How does an antibody hold a surface where greasy side chains, exposed backbone and acidic groups lie side by side? Each asks for a different partner, and every polar group taken out of water needs something in return. That is the problem posed by our target, a MIP18 family-like domain-containing protein from the Asgard group.

Here is the target sequence: MTPEISLSKENVEKAIKEVMHPEITMSLVDLGIATVKEVNNNKVLFEIAIPFPQVPELIINIFKRDLTAAVKKDFPVATIDFTLRIMTEEEQQRFLKSEQENWKGL

And here is the starting antibody Fv: VH: EVQLQQSGTVLARPGASVKMSCKASGYTFTDYLYHWVKQRPGQGLEWIGTISPKLGLISYNQKFKGKAKLTAVTSASTAYMEVSSLTNEDSAVYYCTRSDNDDDFYLDYWGQGTSVTVSS VL: DVLMTQTPLSLPVSLGDQASISCRSSQSLERWLARQSLEWYLQKPGQSPKLLIYKVSNRFSGVPDRFSGSGSGTDFTLKISRVEAEDLGVYYCFQALYTPTFGGGTKLEIK

The two are predicted to dock like this:
Amino acid sequence: MTPEISLSKENVEKAIKEVMHPEITMSLVDLGIATVKEVNNNKVLFEIAIPFPQVPELIINIFKRDLTAAVKKDFPVATIDFTLRIMTEEEQQRFLKSEQENWKGL
Amino acid sequence: EVQLQQSGTVLARPGASVKMSCKASGYTFTDYLYHWVKQRPGQGLEWIGTISPKLGLISYNQKFKGKAKLTAVTSASTAYMEVSSLTNEDSAVYYCTRSDNDDDFYLDYWGQGTSVTVSS
Amino acid sequence: DVLMTQTPLSLPVSLGDQASISCRSSQSLERWLARQSLEWYLQKPGQSPKLLIYKVSNRFSGVPDRFSGSGSGTDFTLKISRVEAEDLGVYYCFQALYTPTFGGGTKLEIK
Repeated sequence: MTPEISLSKENVEKAIKEVMHPEITMSLVDLGIATVKEVNNNKVLFEIAIPFPQVPELIINIFKRDLTAAVKKDFPVATIDFTLRIMTEEEQQRFLKSEQENWKGL
Repeated sequence: EVQLQQSGTVLARPGASVKMSCKASGYTFTDYLYHWVKQRPGQGLEWIGTISPKLGLISYNQKFKGKAKLTAVTSASTAYMEVSSLTNEDSAVYYCTRSDNDDDFYLDYWGQGTSVTVSS
Repeated sequence: DVLMTQTPLSLPVSLGDQASISCRSSQSLERWLARQSLEWYLQKPGQSPKLLIYKVSNRFSGVPDRFSGSGSGTDFTLKISRVEAEDLGVYYCFQALYTPTFGGGTKLEIK
């Protein structure tokens, strides 16, 4: 419970730091999937980076849903928007290594 | 029912560009990803790139970055590919194919192919 | 990129023979969403490729049950229990868990 804290990049980052990937035992932030791009007034803009264009839309929507829920738990009036991009080659290499080391299994 | 109808054969000069089309019918265009695949005469299949009309995402095989440009027009249910700075190495059949946005990444239906011949 | 190595490159058969085609990937395809992503396509002469098998072992709609796929990890096999004339052509394995890549092809042809 932190109802007195104002919406800021730091507070949004804190709110989402434990949002987990559905199949990997790591957070979306630690995987490089989710980044807070901008926080202005009551608006939060996330960037979602996916490793490959063929990542199922279902999975992308889970990321959006879970990030939104995490922010709105502490900031219920926040407006949440997203941008999407493909990971760079370096980001893909790190993601694949993390997936290999932390995959939850079947 | 499900169809991917590709544009016709192209005979081009070196250095030119060609823009080919892939018109979808029999399903909701934006439920799918669109992929382009190159096949030179007597050779195997090579992935060029993928576009998601719904998400606005495009990914290219590194080999084809700057060579191929993918676009889509949702109102026309049509995916496009432009191949620029044509050389003899670009003479090939180019296939359009699709995969489901929300399912695994298998290419269930293919267009008939667009043959491009580059001659001097 | 994931290298997909098919063997043999050419597979001469008599009609009615069993045929077996191997595909080996340079890294495991047992990833992402607890899925295995390995497909088999057939390209008959003068035609576009057609999907036969998806997710290692599932036959696509209209594919005869004489086709079967198996394997896991890096080693995958397509089997045809009794080859018919309509089965002749080039077979490709394919993955798209990563940057999409095809195998080099296996030509199934009459002896």

The structures are computed rather than measured, as is every verdict on whether a change helps, hurts or preserves binding. Numbering runs sequentially along each chain. Binder residues carry the label VH or VL, and unlabelled residues are the target's. Each design is built on the best so far, our baseline.

We begin with VL p.Ala34Leu in CDR-L1, where alanine only grazes Glu23 and Leu106. Carrying this change, the modelled complex appears about as stable as the baseline. Leucine finds no lasting contact, so its extra greasy surface probably goes unused. We keep alanine.

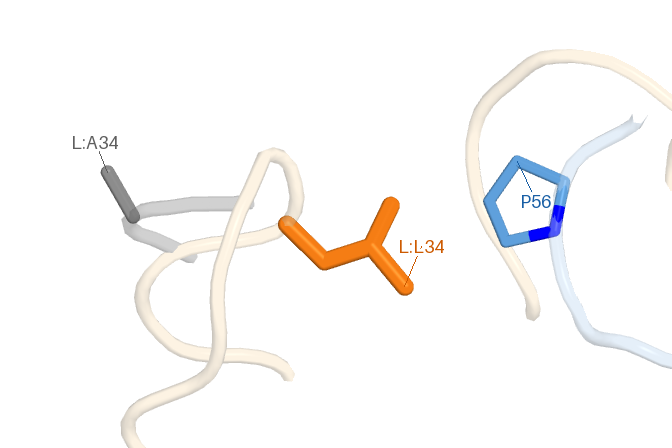
VL p.Ala34Leu near Pro56, with the old binder laid onto the new pose; old side chains are gray, new ones orange and target residues blue. Throughout, dashed lines are the polar contacts of just the one model drawn; some don't hold up in repeat predictions, and the text doesn't count them.

Next comes VH p.Thr50Trp in CDR-H2, where threonine rests against Pro53. With tryptophan, the antibody is predicted to be a weaker binder than the baseline. No reliable pose emerges; perhaps the indole needs more room than this spot offers.

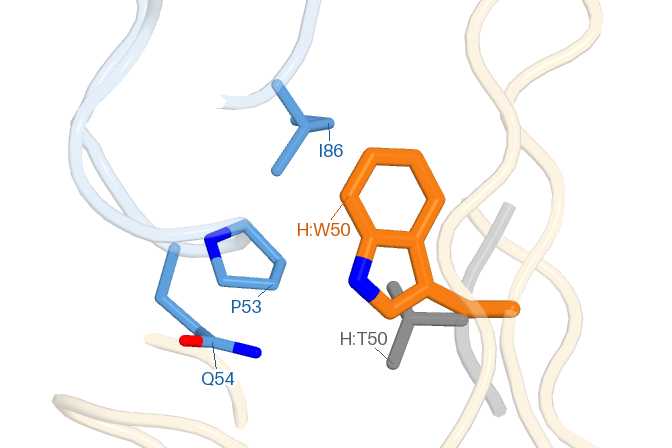
VH p.Thr50Trp with target Pro53, Gln54 and Ile86.

Now we combine VH p.Thr50Phe, VL p.Arg35Leu and VL p.Ala96Asn. The threonine meets Pro53, the arginine brushes Pro56, and the alanine, in CDR-L3, hydrogen-bonds through its backbone to Gln54. The trio yields a binder expected to grip less firmly. Its placement is uncertain, and although another ring beside Pro53 is suspect, any of the three could be responsible.

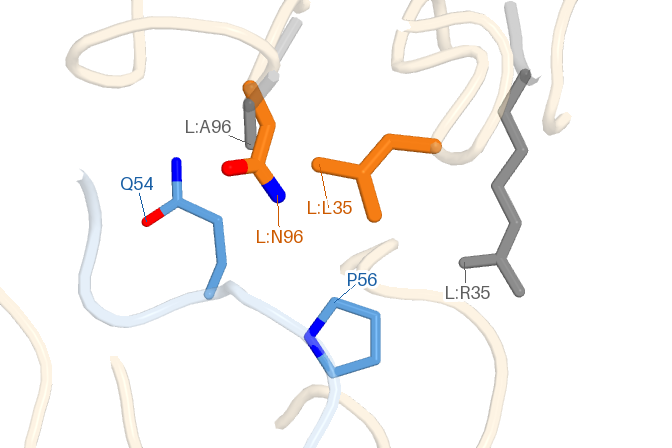
VL p.Arg35Leu and VL p.Ala96Asn near Gln54 and Pro56, with the variant laid onto the earlier pose.

Within CDR-H2, take VH p.Leu55Tyr, VH p.Leu57Gln and VH p.Ile58Tyr. The first leucine touches Leu84, the second covers Ile50, Leu84 and Arg85, and the isoleucine skims Ile86. When these changes are introduced, the predicted complex is weaker, with no dependable geometry. A polar amide may suit these largely hydrophobic strands poorly, though this design cannot isolate that.

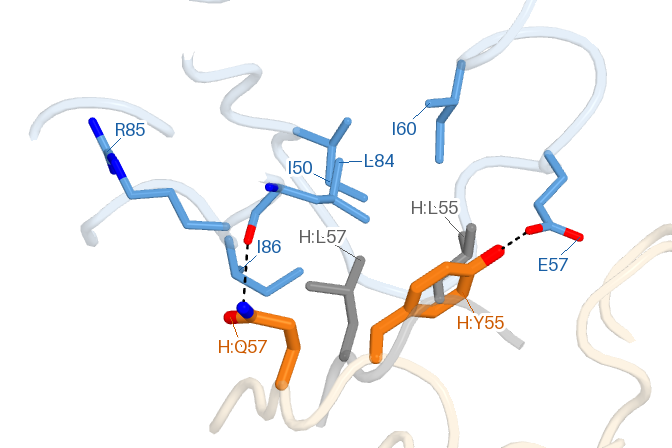
VH p.Leu57Gln and VH p.Leu55Tyr among target residues including Ile50, Glu57 and Leu84.

What about a charge in place of the threonine against Pro53? Carrying VH p.Thr50Glu, the computed complex appears less stable than the baseline, and its pose is unresolved. Proline offers a carboxylate no partner. Since tryptophan also loses, the simplest inference is that this position prefers something compact.

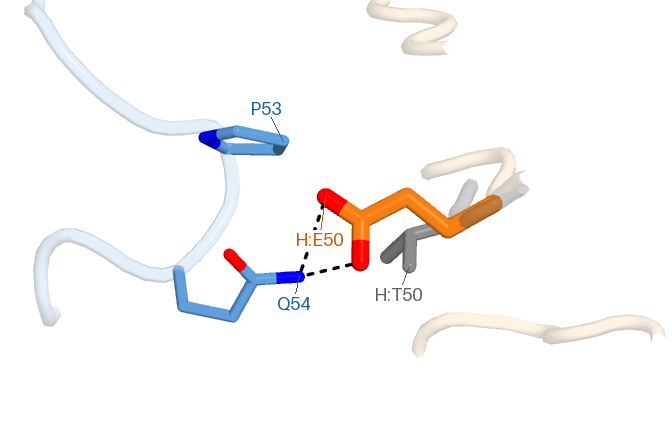
VH p.Thr50Glu beside target Pro53 and Gln54.

Consider VH p.Leu33Met in CDR-H1, with VH p.Asn101Ser and VH p.Phe105Tyr in CDR-H3. The leucine and phenylalanine lie against Gln54, while the asparagine shares a backbone hydrogen bond with Glu57. With all three, predicted binding is much the same. Methionine reaches Pro53 and Gln54, and tyrosine Gln54 and Pro56, but serine loses the Glu57 bond and VL Ala96 loses its bond to Gln54. Added packing may offset lost hydrogen bonds. The starting design remains our baseline.

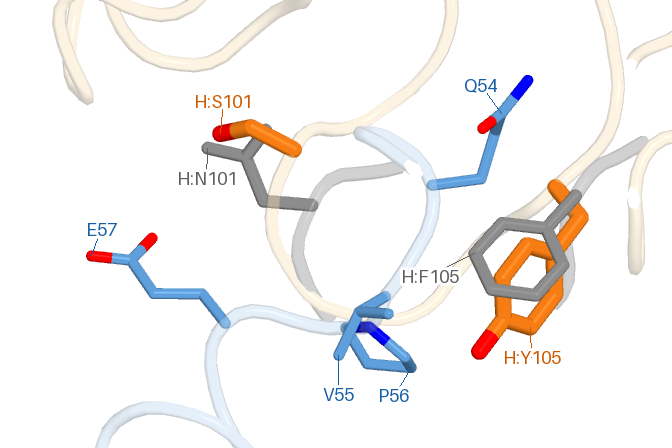
VH p.Phe105Tyr and VH p.Asn101Ser along the target from Gln54 to Glu57.

In CDR-L3, VL p.Thr99Ala trims a threonine that only just reaches Phe52. This yields a binder predicted to grip more firmly. Alanine settles against Phe52, while VH Gln62 gains a hydrogen bond to Glu89 and VL Arg31 meets Trp103. Shedding a branched, polar side chain plausibly lets the loop approach the ring. This becomes the baseline.

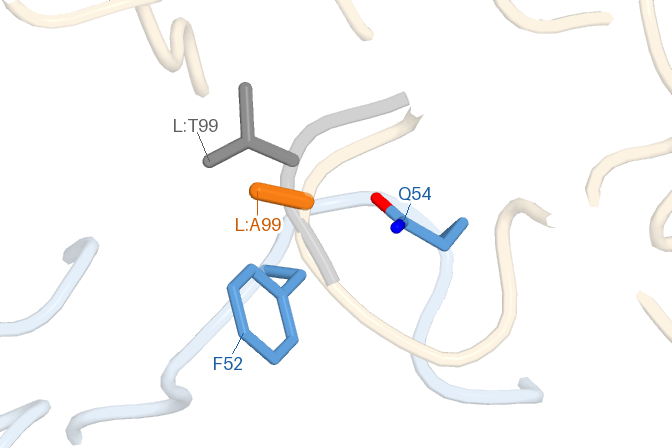
VL p.Thr99Ala with target Phe52 and Gln54.

In this baseline, VH Asn101 makes only glancing contact with Pro56 and Glu57. When VH p.Asn101Arg is introduced, the modelled complex is far weaker. A positive charge near Glu57 sounds attractive, but there is no trustworthy pose to explain the loss. The loops, as they stand, may not accommodate so long a side chain.

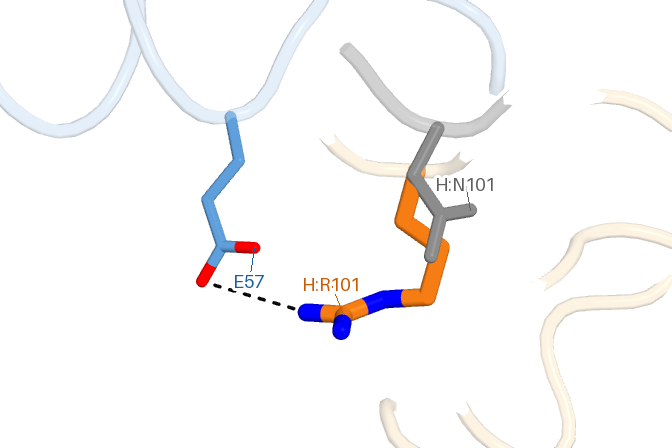
VH p.Asn101Arg near target Glu57.

The next design joins VH p.Asp102Ile, VL p.Leu97Ile and VL p.Pro100Ser. The aspartate sits near the similarly charged Glu57, the leucine brushes Phe52 and Gln54, and the proline grazes Gln54. Carrying these, the predicted complex appears less stable. The charge conflict disappears and serine hydrogen-bonds to Gln54, but VL Ala96 loses its own bond there. Disturbing CDR-L3 may cost more than relieving repulsion gains.

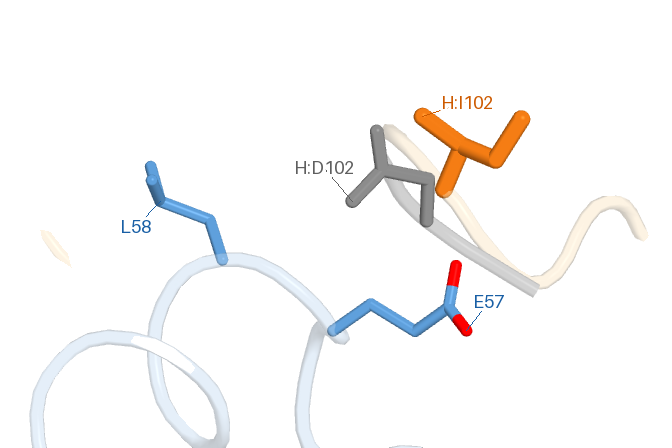
VH p.Asp102Ile beside target Glu57 and Leu58.

Staying in CDR-L3, we have VL p.Leu97Tyr, VL p.Tyr98His and VL p.Pro100Arg. The leucine and proline touch the target lightly, whereas the original tyrosine presses on Phe52 and Leu96 and bonds through its backbone to Gln54. This antibody is expected to be a far weaker binder, and it cannot be placed with confidence. Lost aromatic packing and crowding from larger neighbours are both plausible causes.

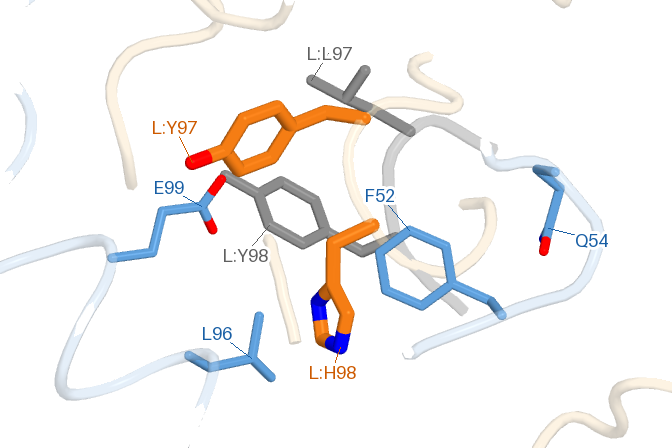
VL p.Tyr98His and VL p.Leu97Tyr with target Phe52, Gln54, Leu96 and Glu99.

Now pair VH p.Leu55Tyr, at the leucine against Leu84, with VH p.Asp102Asn, at the acid near Glu57. Together they yield a binder computed to hold the target more firmly. Tyrosine keeps Leu84 and adds packing and a hydrogen bond with Glu57. VH Asn101 regains its backbone bond to Glu57, though VH Gln62 lets go of Glu89. Offering that glutamate a donor while removing a nearby negative charge makes chemical sense, but we cannot divide the credit. Both changes go forward.

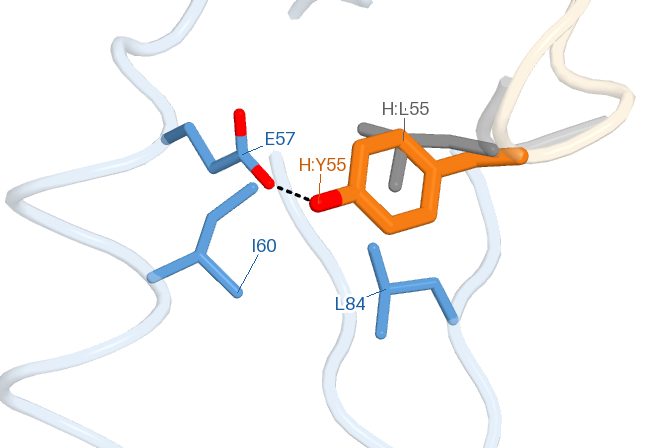
VH p.Leu55Tyr with target Glu57, Ile60 and Leu84.

In CDR-H3, VH p.Asp103Gly replaces an acid that skims Pro56 and Leu58, and VH p.Tyr106Pro replaces a ring with no persistent target contact. When both are introduced, the predicted complex is tighter. Neither new residue steadily touches the target, so contacts do not explain this. Altered loop shape or reduced negative charge might. We keep both.

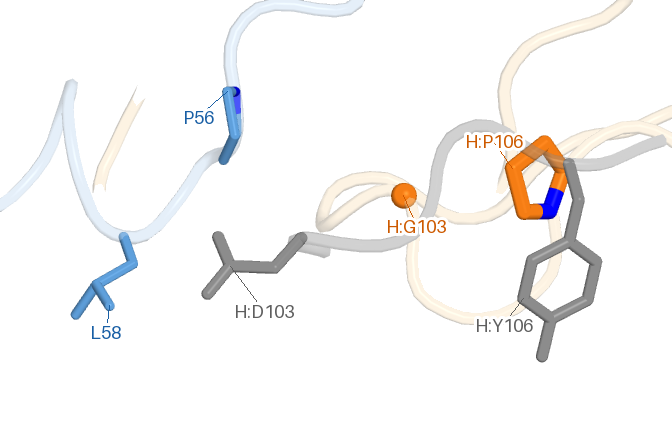
VH p.Asp103Gly and VH p.Tyr106Pro with target Pro56 and Leu58.

VH p.Asn101Arg returns, alongside VL p.Ala34Pro and VL p.Ala96Ser. The asparagine now lies against Glu57, bonded backbone to backbone; the first alanine grazes Glu23, and the second bonds to Gln54. Carrying all three, the modelled complex appears more stable, and it becomes the baseline.

Arginine preserves the backbone bond and adds a salt bridge to Glu57, proline meets Leu58, and serine retains the Gln54 bond. VL Gln36 gains a bond to the Gln54 backbone, VL Arg31 rests on Trp103, and VL Trp32 trades Val55, Pro56 and Ile59 for Leu106. Remember that this arginine alone fares very badly on an earlier baseline. Its effect apparently depends on its companions, the intervening changes, or both.

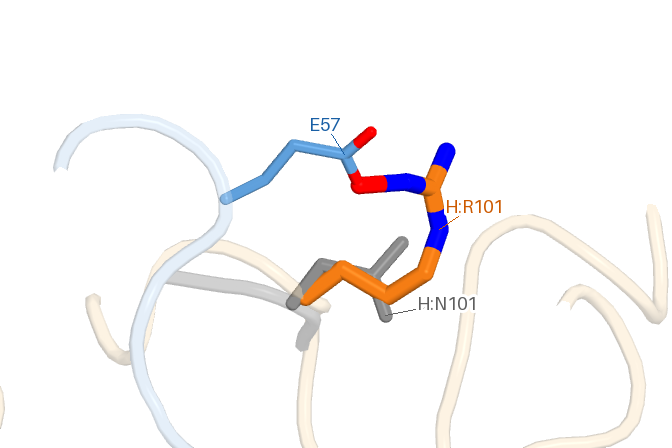
VH p.Asn101Arg and target Glu57.

Next are VH p.Tyr55Arg, VH p.Ser59Lys and VL p.Leu33Val. The tyrosine engages Glu57 and Leu84, the serine touches Pro53, and the leucine covers Pro22, Glu23 and Ile59, with a backbone bond to Glu23. These yield a binder predicted to grip far less firmly. Without a credible pose, we can only suspect that long cations and a shortened hydrophobe spoil the fit.

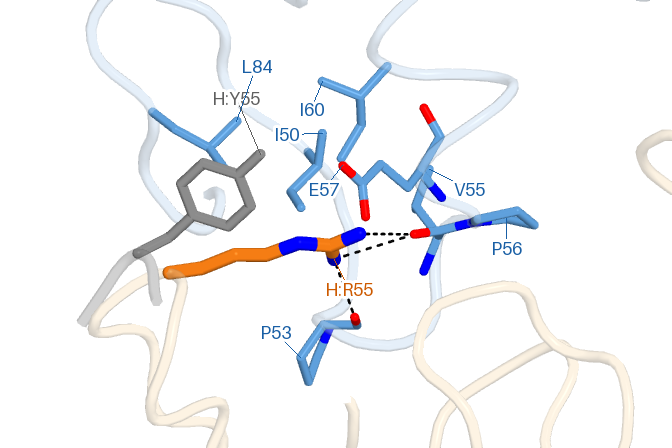
VH p.Tyr55Arg among target residues including Pro53, Glu57 and Leu84.

VL p.Arg35Val replaces an arginine that now forms a salt bridge with Glu23 and leans on Pro56. When valine is introduced, the computed complex is weaker. Valine holds no steady contact, which suggests that arginine's reach and charge are useful here.

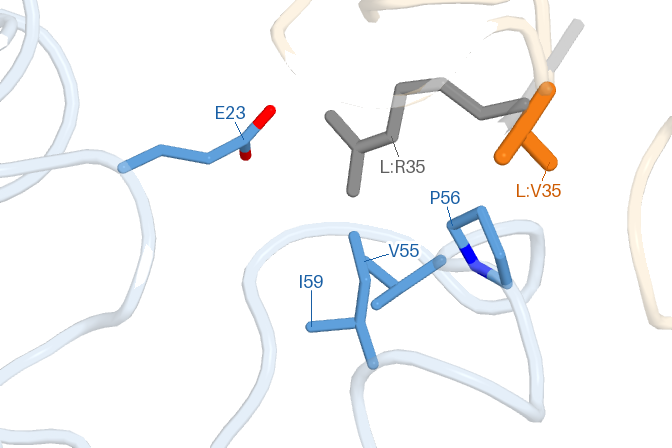
VL p.Arg35Val with target Glu23, Val55, Pro56 and Ile59.

Take VL p.Arg31Ser with VL p.Ala99Phe. The arginine pairs with Glu99 and lies against Trp103; the alanine by now only brushes Phe52 and Gln54. Carrying both, the predicted complex appears far less stable. Serine makes a backbone bond to Trp103 and phenylalanine reaches Phe52 and Gln92, but the salt bridge is gone, VL Trp32 shifts, and VL Leu33 releases Glu23. The new contacts apparently cannot repay the disruption of CDR-L1.

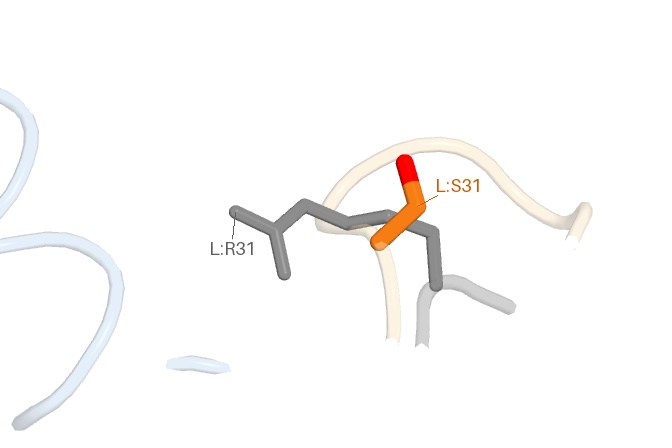
VL p.Arg31Ser, with the old binder laid onto the new pose and no target residue near enough to draw.

Now consider VH p.Leu33Phe, at the leucine against Pro53 and Gln54, with VL p.Arg31Lys, at the arginine against Glu99 and Trp103. With these, the antibody is predicted to be a far weaker binder. Both replacements keep their partners, and VH Lys65 gains a salt bridge to Glu89. Yet VL Trp32 loses Leu106, VL Arg35 loses Pro56, and VL Gln36 loses its Gln54 bond. Either change may nudge the binder enough to loosen contacts elsewhere.

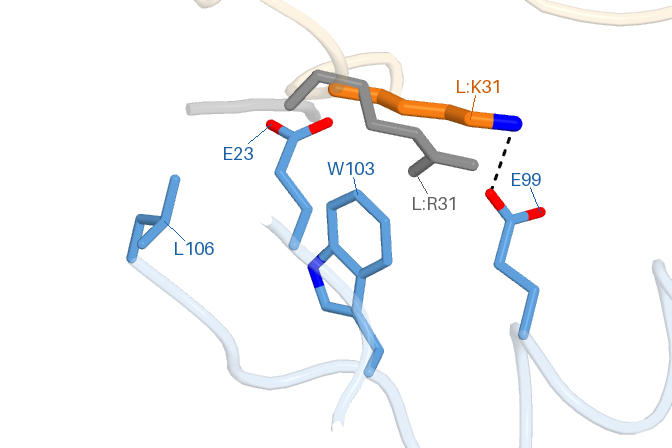
VL p.Arg31Lys with target Glu23, Glu99, Trp103 and Leu106.

The best design therefore carries p.Leu55Tyr, p.Asn101Arg, p.Asp102Asn, p.Asp103Gly and p.Tyr106Pro in VH, with p.Ala34Pro, p.Ala96Ser and p.Thr99Ala in VL. It is predicted to bind far better than the start, through a confidently modelled interface.

Here is its sequence: VH: EVQLQQSGTVLARPGASVKMSCKASGYTFTDYLYHWVKQRPGQGLEWIGTISPKYGLISYNQKFKGKAKLTAVTSASTAYMEVSSLTNEDSAVYYCTRSDRNGDFPLDYWGQGTSVTVSS VL: DVLMTQTPLSLPVSLGDQASISCRSSQSLERWLPRQSLEWYLQKPGQSPKLLIYKVSNRFSGVPDRFSGSGSGTDFTLKISRVEAEDLGVYYCFQSLYAPTFGGGTKLEIK

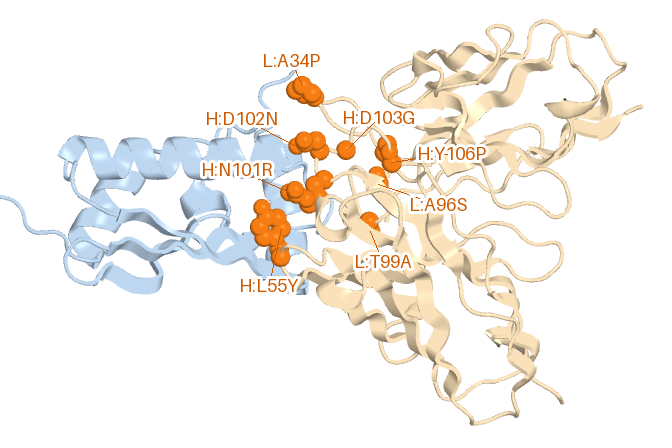
The whole final complex, with the target pale blue, the binder pale orange and side chains that differ from the start as orange spheres.

So what does this target want? Around Glu57, the predictions favor donors and positive charge: VH Lys54, VH Tyr55, a neutral VH Asn102 and, in suitable surroundings, VH Arg101. Along the loop from Phe52 to Gln54, they favor compact VH Thr50 and VL Ala99, packing from VH Leu33 and VL Tyr98, and hydrogen bonds to Gln54 from VL Gln36 and the CDR-L3 backbone. VH Leu57 supplies hydrophobic cover for the strand around Leu84. In CDR-L1, VL Arg31 and VL Arg35 answer Glu99 and Glu23, with nonpolar residues packing between them.

The predictions discourage bulk beside Pro53, acid near Glu57 and replacement of those VL arginines, though much of that evidence comes from combined changes. They favor judging each side chain together with its neighbours.